Editing a minibinder against a Pseudonocardia A/B barrel protein

The target is a stress-response A/B barrel domain-containing protein from Pseudonocardia.

Target sequence: MLSHTVLFRLRRPFDDEQRAEFVAALRTFAAEAPLTAGPMTVTVNLGVRDPANARFADAALSATFTDAETFTSYLKHPRHQVLATEVLEPACASWLSLQAEVS

Starting binder sequence: SIVTRADIARLKRQFEAAQRLARRNGVAGRPEVQRDVRAIRRLIRRLEGAGSNRRKQRLVAQINKHMADILAEVN

The two are predicted to dock like this:
């Protein structure tokens, strides 16, 4: 199994409405995420550490996939294309992605 | 389904975003990405001139295939 985690950092400055819209878009995508081997999870930075510090992400997506071939198909899926071009590109300054073996 | 003017406009906006992502992630100079970008530009011109919906659907599918390849390079 392949674990996929993406940490997103939003473009600065942003207000609460922009953050809420981004998180809602992530949750909408996650609810119907294609090709995952279980639910896709959305998490949001609590602000325990100063979010102005670029070391900290604003939100994250996590999911598992059966294998790397399935993950590659997910990256090329039409729903992922919409996420990347209509949600991530406009809202994010950057993101960092990790694919790891589960167990 | 019918490929509308709005569908084409949305596809063009997605293409511009994909190009910005490729630049931001340092992959816009890769020969494969340049080939996909050139292919999409040519296909969009053909899509705008297409006379039948079936031809439009085929062109959209081809554009999306190239766009998926670009987006896979930025993830």
């Amino acid at each position: 199994m392949l674990s996929h985690t993406v940490l997103f950092r939003l473009r600065r400055p942003f207000d609460d409405e922009q953050r809420a819209e981004f998180v809602a878009a992530l949750r909408t995508f996650a609810a119907e995420a294609p090709l995952t081997a279980g639910p896709m999870t959305v998490t949001v930075n609590l602000g325990v550490r100063d979010p102005a510090n670029a070391r900290f992400a604003d939100a994250a997506l996590s999911a598992t996939f059966t294998d790397a071939e399935t993950f590659t198909s997910y990256l090329k899926h039409p729903r992922h294309q919409v996420l990347a071009t209509e949600v991530l590109e406009p809202a994010c300054a950057s993101w960092l992605s990790l694919q790891a073996e589960v167990s | 389904s019918i490929v509308t003017r709005a569908d084409i406009a949305r596809l063009k906006r997605q293409f511009e975003a994909a190009q910005r992502l490729a630049r931001r992630n340092g992959v816009a100079g890769r020969p494969e990405v340049q080939r996909d970008v050139r292919a999409i530009r040519r296909l969009i011109r053909r899509l705008e001139g297409a006379g039948s919906n079936r031809r439009k659907q085929r062109l959209v599918a081809q554009i999306n295939k190239h766009m998926a390849d670009i987006l896979a390079e930025v993830n």

Every structure here is a computed model, and every outcome is predicted from those models rather than measured.

The first candidate makes two edits to the starting design, A18R in helix 1 and N75V at the C-terminus, and is predicted to destabilize the complex severely. In the parent, Ala18 grazes the target's Thr85 and Asn75 rests against the target's Leu75. The edited binder cannot be placed reliably on the target, so there are no new contacts to show which edit is responsible.

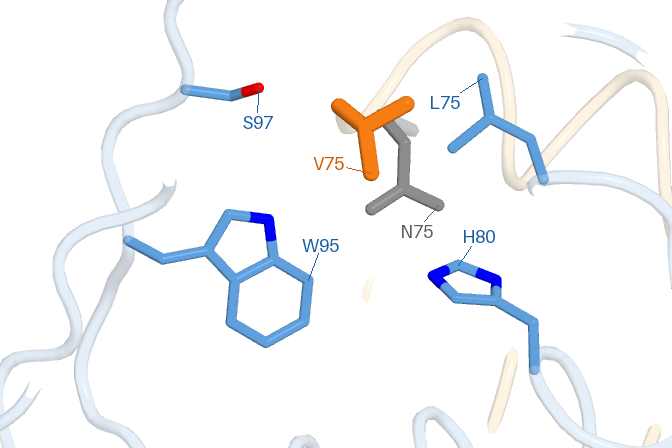
The N75V edit, with the old side chain in gray, the new one in orange, and target residues Leu75, His80, Trp95 and Ser97 in blue. Each close-up shows one of several predicted models, with close polar atoms joined by dashes; the discussion ignores those that don't recur across predictions.

A17R with R20E, both in helix 1, is computed to be strongly unfavorable. Arg17 keeps alanine's contacts with the target's Thr85 and Glu89, reaches Pro90, and adds a salt bridge to Glu89 and a hydrogen bond to the Thr85 backbone. Binder position 20, however, trades its own salt bridge with Glu89 for a negative charge beside it. That repulsion may outweigh the gains, though the bulk of Arg17 could also contribute.

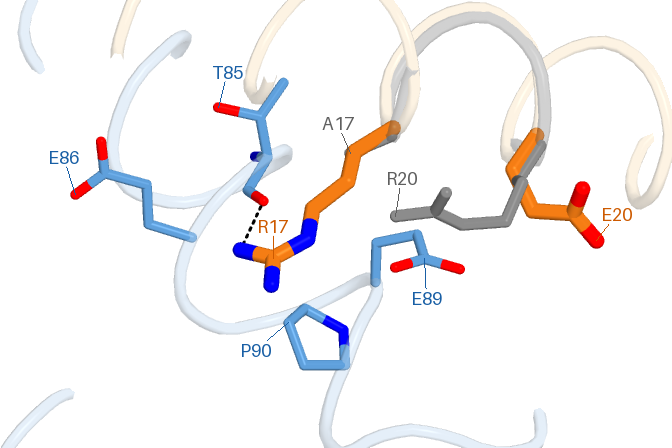
A17R and R20E with the target's Thr85, Glu86, Glu89 and Pro90.

With L21I in helix 1 and M67N in helix 3, the modelled interface deteriorates sharply. Ile21 touches the same target residues as leucine: Ala84, Glu89 and Trp95. The short, polar Asn67 hardly reaches the target's Gln81, which methionine lies against, and the binder's Asn64 loses its hydrogen bond to that residue. A looser hold on Gln81 is one plausible cause, but neither edit is tested alone.

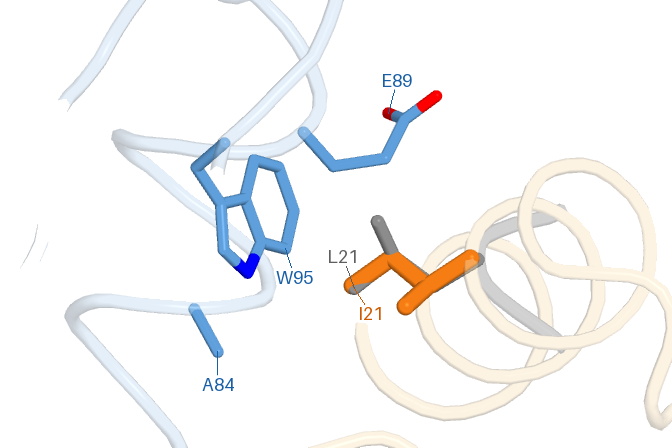
L21I with the target's Ala84, Glu89 and Trp95.

Pairing L21M with the helix 3 edit L71K is predicted to be highly deleterious, and no dependable bound arrangement emerges. The parent's Leu71 lies across the target's Gln81 and Thr85. Putting a charge in that spot could be costly, although the change at binder position 21 may share the blame.

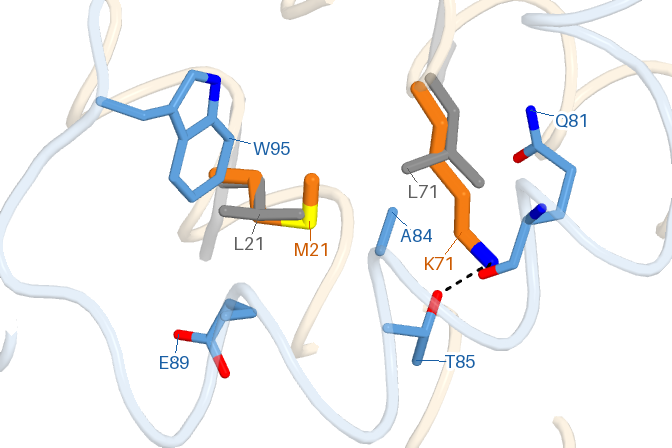
L21M and L71K with the target's Gln81, Ala84, Thr85, Glu89 and Trp95.

The candidate carrying A17L and R20K is predicted to diminish binding greatly. Its position on the target is too uncertain to read contacts from. Lysine preserves the charge that Arg20 offers the target's Glu89, so perhaps leucine is too large for the place Ala17 occupies against the target's Thr85 and Glu89, or lysine cannot reproduce arginine's geometry.

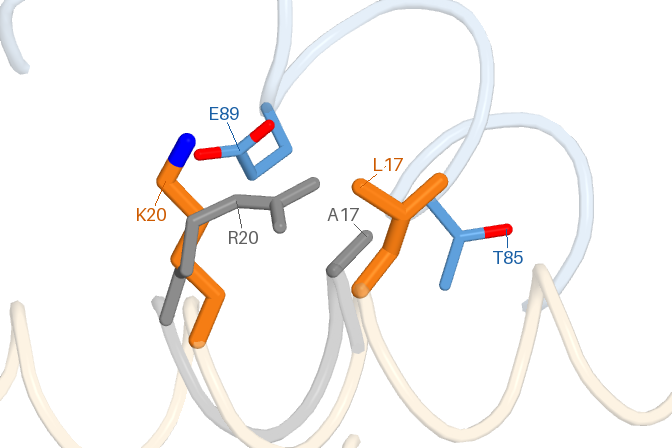
A17L and R20K beside the target's Thr85 and Glu89.

L21A on its own is computed to be unfavorable. Alanine still touches the target's Trp95 but gives up leucine's contacts with Ala84 and Glu89. Elsewhere, the binder's Val74 gains a backbone hydrogen bond to Trp95, and its Asn75 shifts from the target's Leu75 to His80. In this parent, the rearrangement apparently does not repay the lost packing.

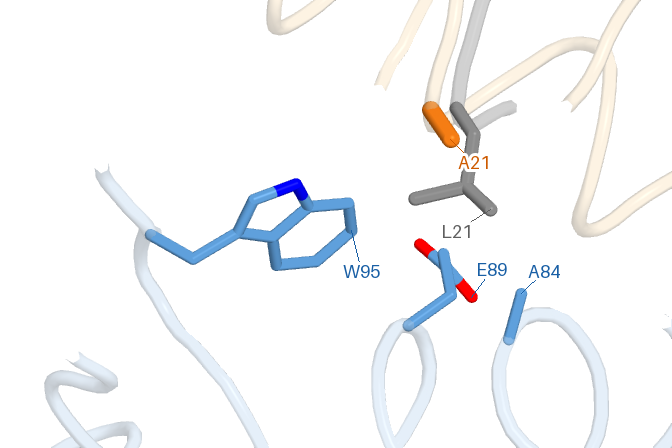
L21A with the target's Ala84, Glu89 and Trp95.

Editing the last two binder residues, V74M and N75F, is predicted to stabilize the complex. Where asparagine meets only the target's Leu75, Phe75 nestles among Leu75, His80, Ala84, Leu88 and Trp95, and its backbone hydrogen bonds to the target's Ser97 and Gln99. Met74 makes a backbone hydrogen bond to Trp95, which valine only brushes. An aromatic ring filling a largely hydrophobic pocket is the likeliest explanation, though the edits are not separated. This candidate becomes the parent.

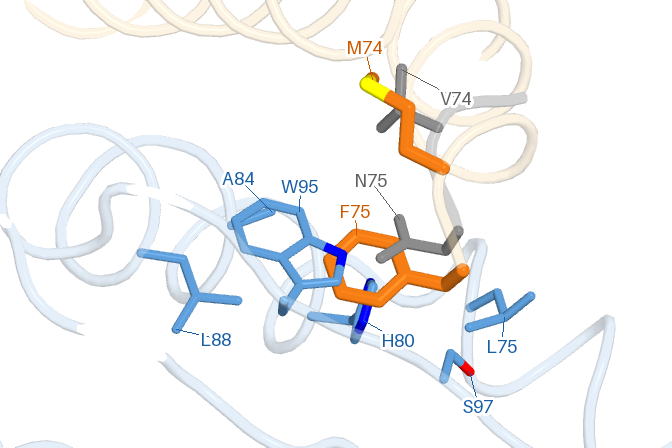
N75F and V74M with the target's Leu75, His80, Ala84, Leu88, Trp95 and Ser97.

K65S, in helix 3, is predicted to be neutral. Neither lysine nor serine makes lasting contact with the target, which fits the indifference to size and charge. The edit is not kept.

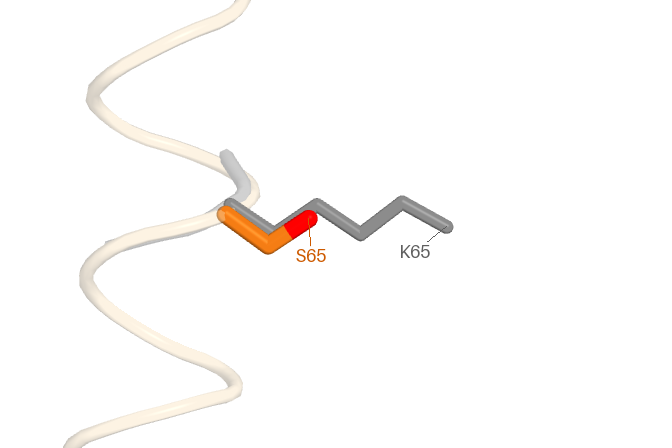
K65S, with no target residue near enough to draw.

When L11Y in helix 1 is combined with D69Y in helix 3, the modelled interface deteriorates. Tyr69 leans on the target's Lys76 but cannot replace the salt bridge that aspartate makes with it, which may explain the decline. Binder position 11 has no persistent target contact with either side chain, though an indirect effect remains possible.

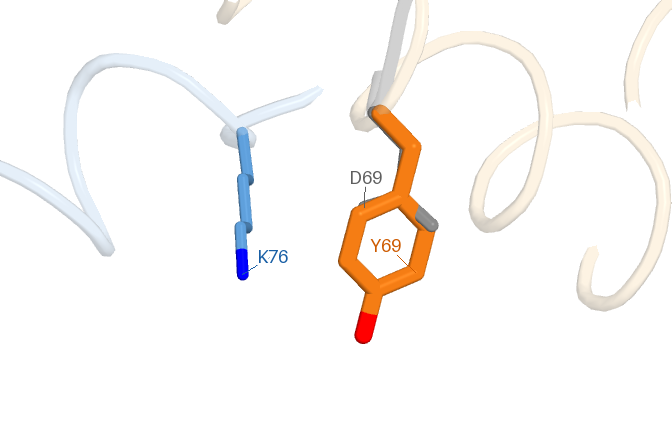
D69Y beside the target's Lys76.

R24E in helix 1, together with F75T, is predicted to destabilize the complex greatly. Glu24 forms a salt bridge with the target's Arg11, but replaces arginine's attraction to the target's Glu89 with repulsion. Thr75 retains only the target's Leu75 from the whole pocket, and the backbone hydrogen bonds of binder residues 74 and 75 disappear. Emptying the pocket probably matters, and the charge reversal may add to the cost.

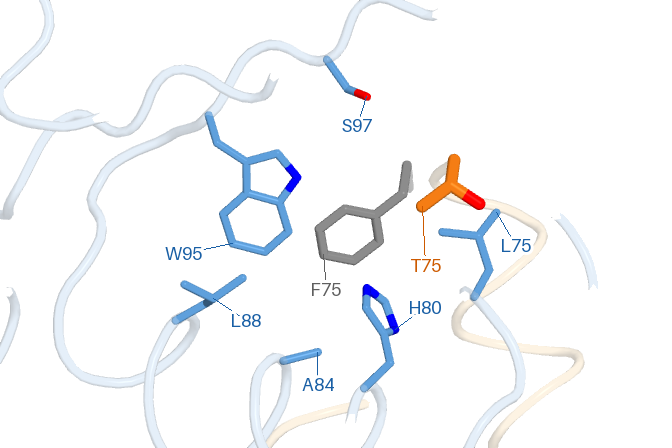
F75T with the target's Leu75, His80, Ala84, Leu88, Trp95 and Ser97.

L21A is tried on the current parent, and it is predicted to boost binding. Ala21 loses the target's Ala84 but this time keeps both Glu89 and Trp95, while the binder's Asn25 and Met74 settle against Trp95 too. With Met74 and Phe75 in place, a smaller side chain may let its neighbors close around the tryptophan. The same edit can thus have opposite predicted effects in different parents. It is carried forward.

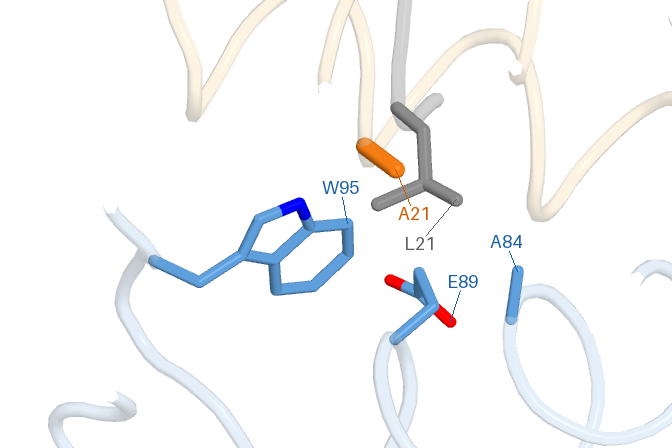
L21A alongside the target's Ala84, Glu89 and Trp95.

A18N is predicted to be deleterious. Asparagine, like alanine, only skims the target's Thr85, but the binder's Gln14 loses its hydrogen bond to the target's Gln81, and its Leu71 parts from Thr85. The larger side chain seems to disturb nearby contacts while adding none of its own.

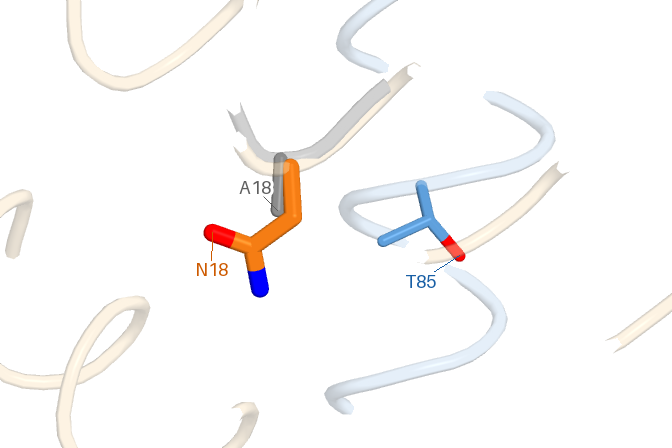
A18N next to the target's Thr85.

The helix 1 pair Q14F and A17I is computed to be very unfavorable. Gln14 hydrogen bonds to the target's Gln81 and Glu86, whereas phenylalanine has no polar group to offer and makes only glancing contact. Ile17 touches the same residues as alanine, and the salt bridge from the binder's Arg10 to Glu86 is lost. Missing polar bonds and crowding at position 17 are both reasonable suspects.

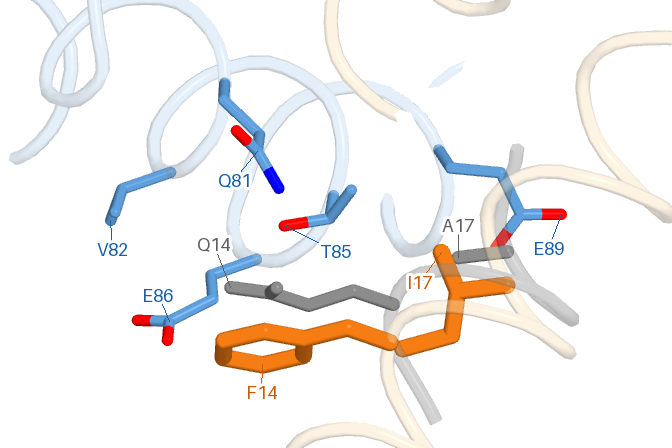
Q14F and A17I with the target's Gln81, Val82, Thr85, Glu86 and Glu89.

Q57E, in helix 3, leaves predicted binding essentially unchanged. The position stays out of steady contact before and after, so the new charge presumably has little on the target to attract or repel. The parent keeps its glutamine.

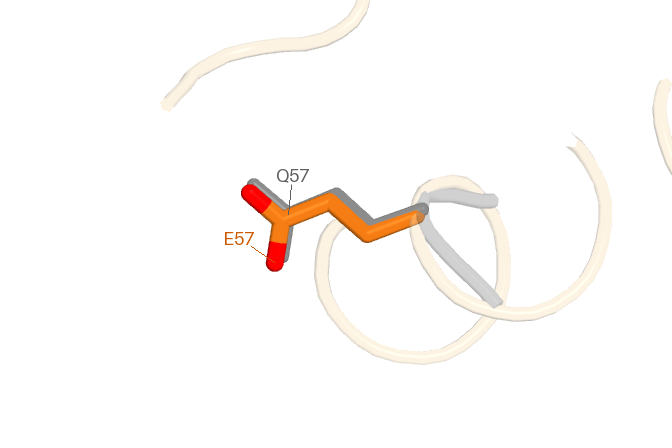
Q57E, with no target residue close enough to show.

R24S with M67I is predicted to be beneficial. Serine gives up arginine's salt bridge to the target's Glu89, but hydrogen bonds to the backbone of the target's Ala93 and removes a positive charge from beside its Arg11. The binder's Asn25 gains contact with the target's Ser94, while Ile67 sits against Gln81 as methionine does. Less repulsion and a closer fit to the target's strand could explain the gain, though isoleucine may contribute as well. Both edits join the parent.

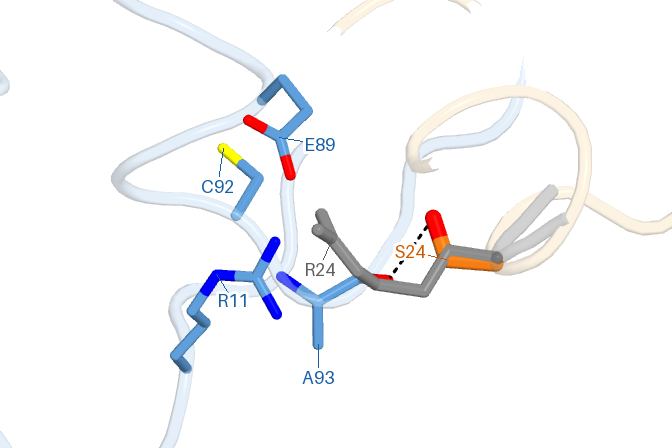
R24S with the target's Arg11, Glu89, Cys92 and Ala93.

L71E with F75I is predicted to diminish binding drastically, and yields no trustworthy model of the complex. The parent's Leu71 covers the target's Gln81, Ala84 and Thr85, and its Phe75 now reaches the target's Val6 along with the rest of the pocket. A charge at one site and a smaller side chain at the other plausibly undermine this packing.

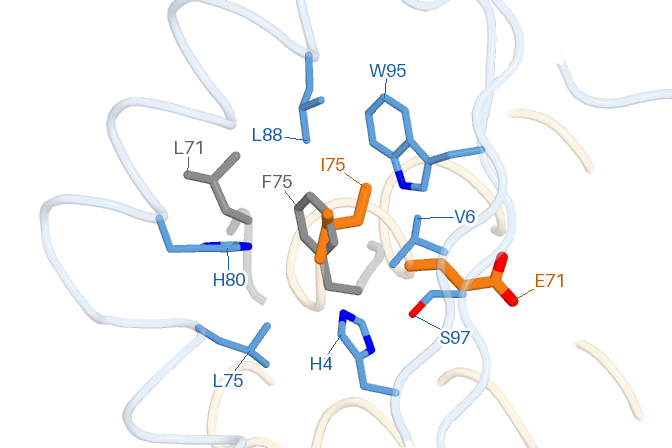
F75I and L71E with the target's His4, Val6, Leu75, His80, Leu88, Trp95 and Ser97.

The best design overall carries L21A, R24S, M67I, V74M and N75F. Its interface is modelled with confidence, and it is predicted to bind far better than the starting design.

Final sequence: SIVTRADIARLKRQFEAAQRAARSNGVAGRPEVQRDVRAIRRLIRRLEGAGSNRRKQRLVAQINKHIADILAEMF

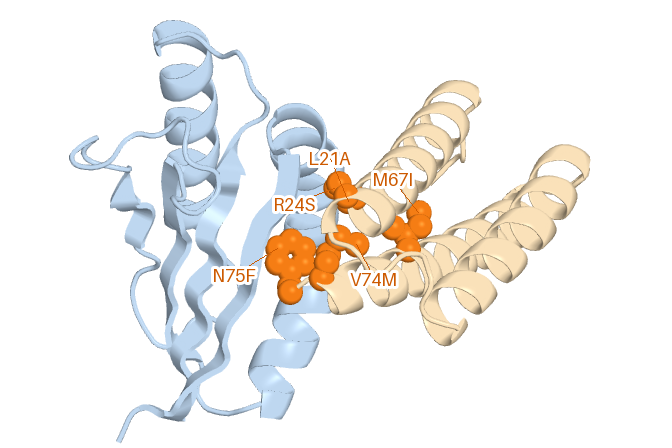
The whole final complex, with the target in pale blue, the binder in pale orange, and side chains that differ from the start as orange spheres.

Against this target, the predictions favor an aromatic ring at binder position 75, in the pocket formed by the target's Val6, Leu75, His80, Ala84, Leu88 and Trp95. They also favor surrounding Trp95 with the binder's Ala21, Asn25 and Met74, although alanine helps only in the presence of Met74 and Phe75. A small polar residue at binder position 24 appears to suit the target's strand at Ala93, and nonpolar residues at 67 and 71 suit its helix around Gln81.

Around that core, the favored design keeps salt bridges from the binder's Arg10, Arg20 and Asp69 to the target's Glu86, Glu89 and Lys76, respectively, plus hydrogen bonds from the binder's Gln14 and Asn64 to the target's Gln81. Mostly on the evidence of paired edits, the predictions argue against enlarging the binder's Ala17 or Ala18, placing acidic residues near the target's Glu89, charging binder position 71, swapping its Gln14 or Asp69 for aromatics, or shrinking its Phe75.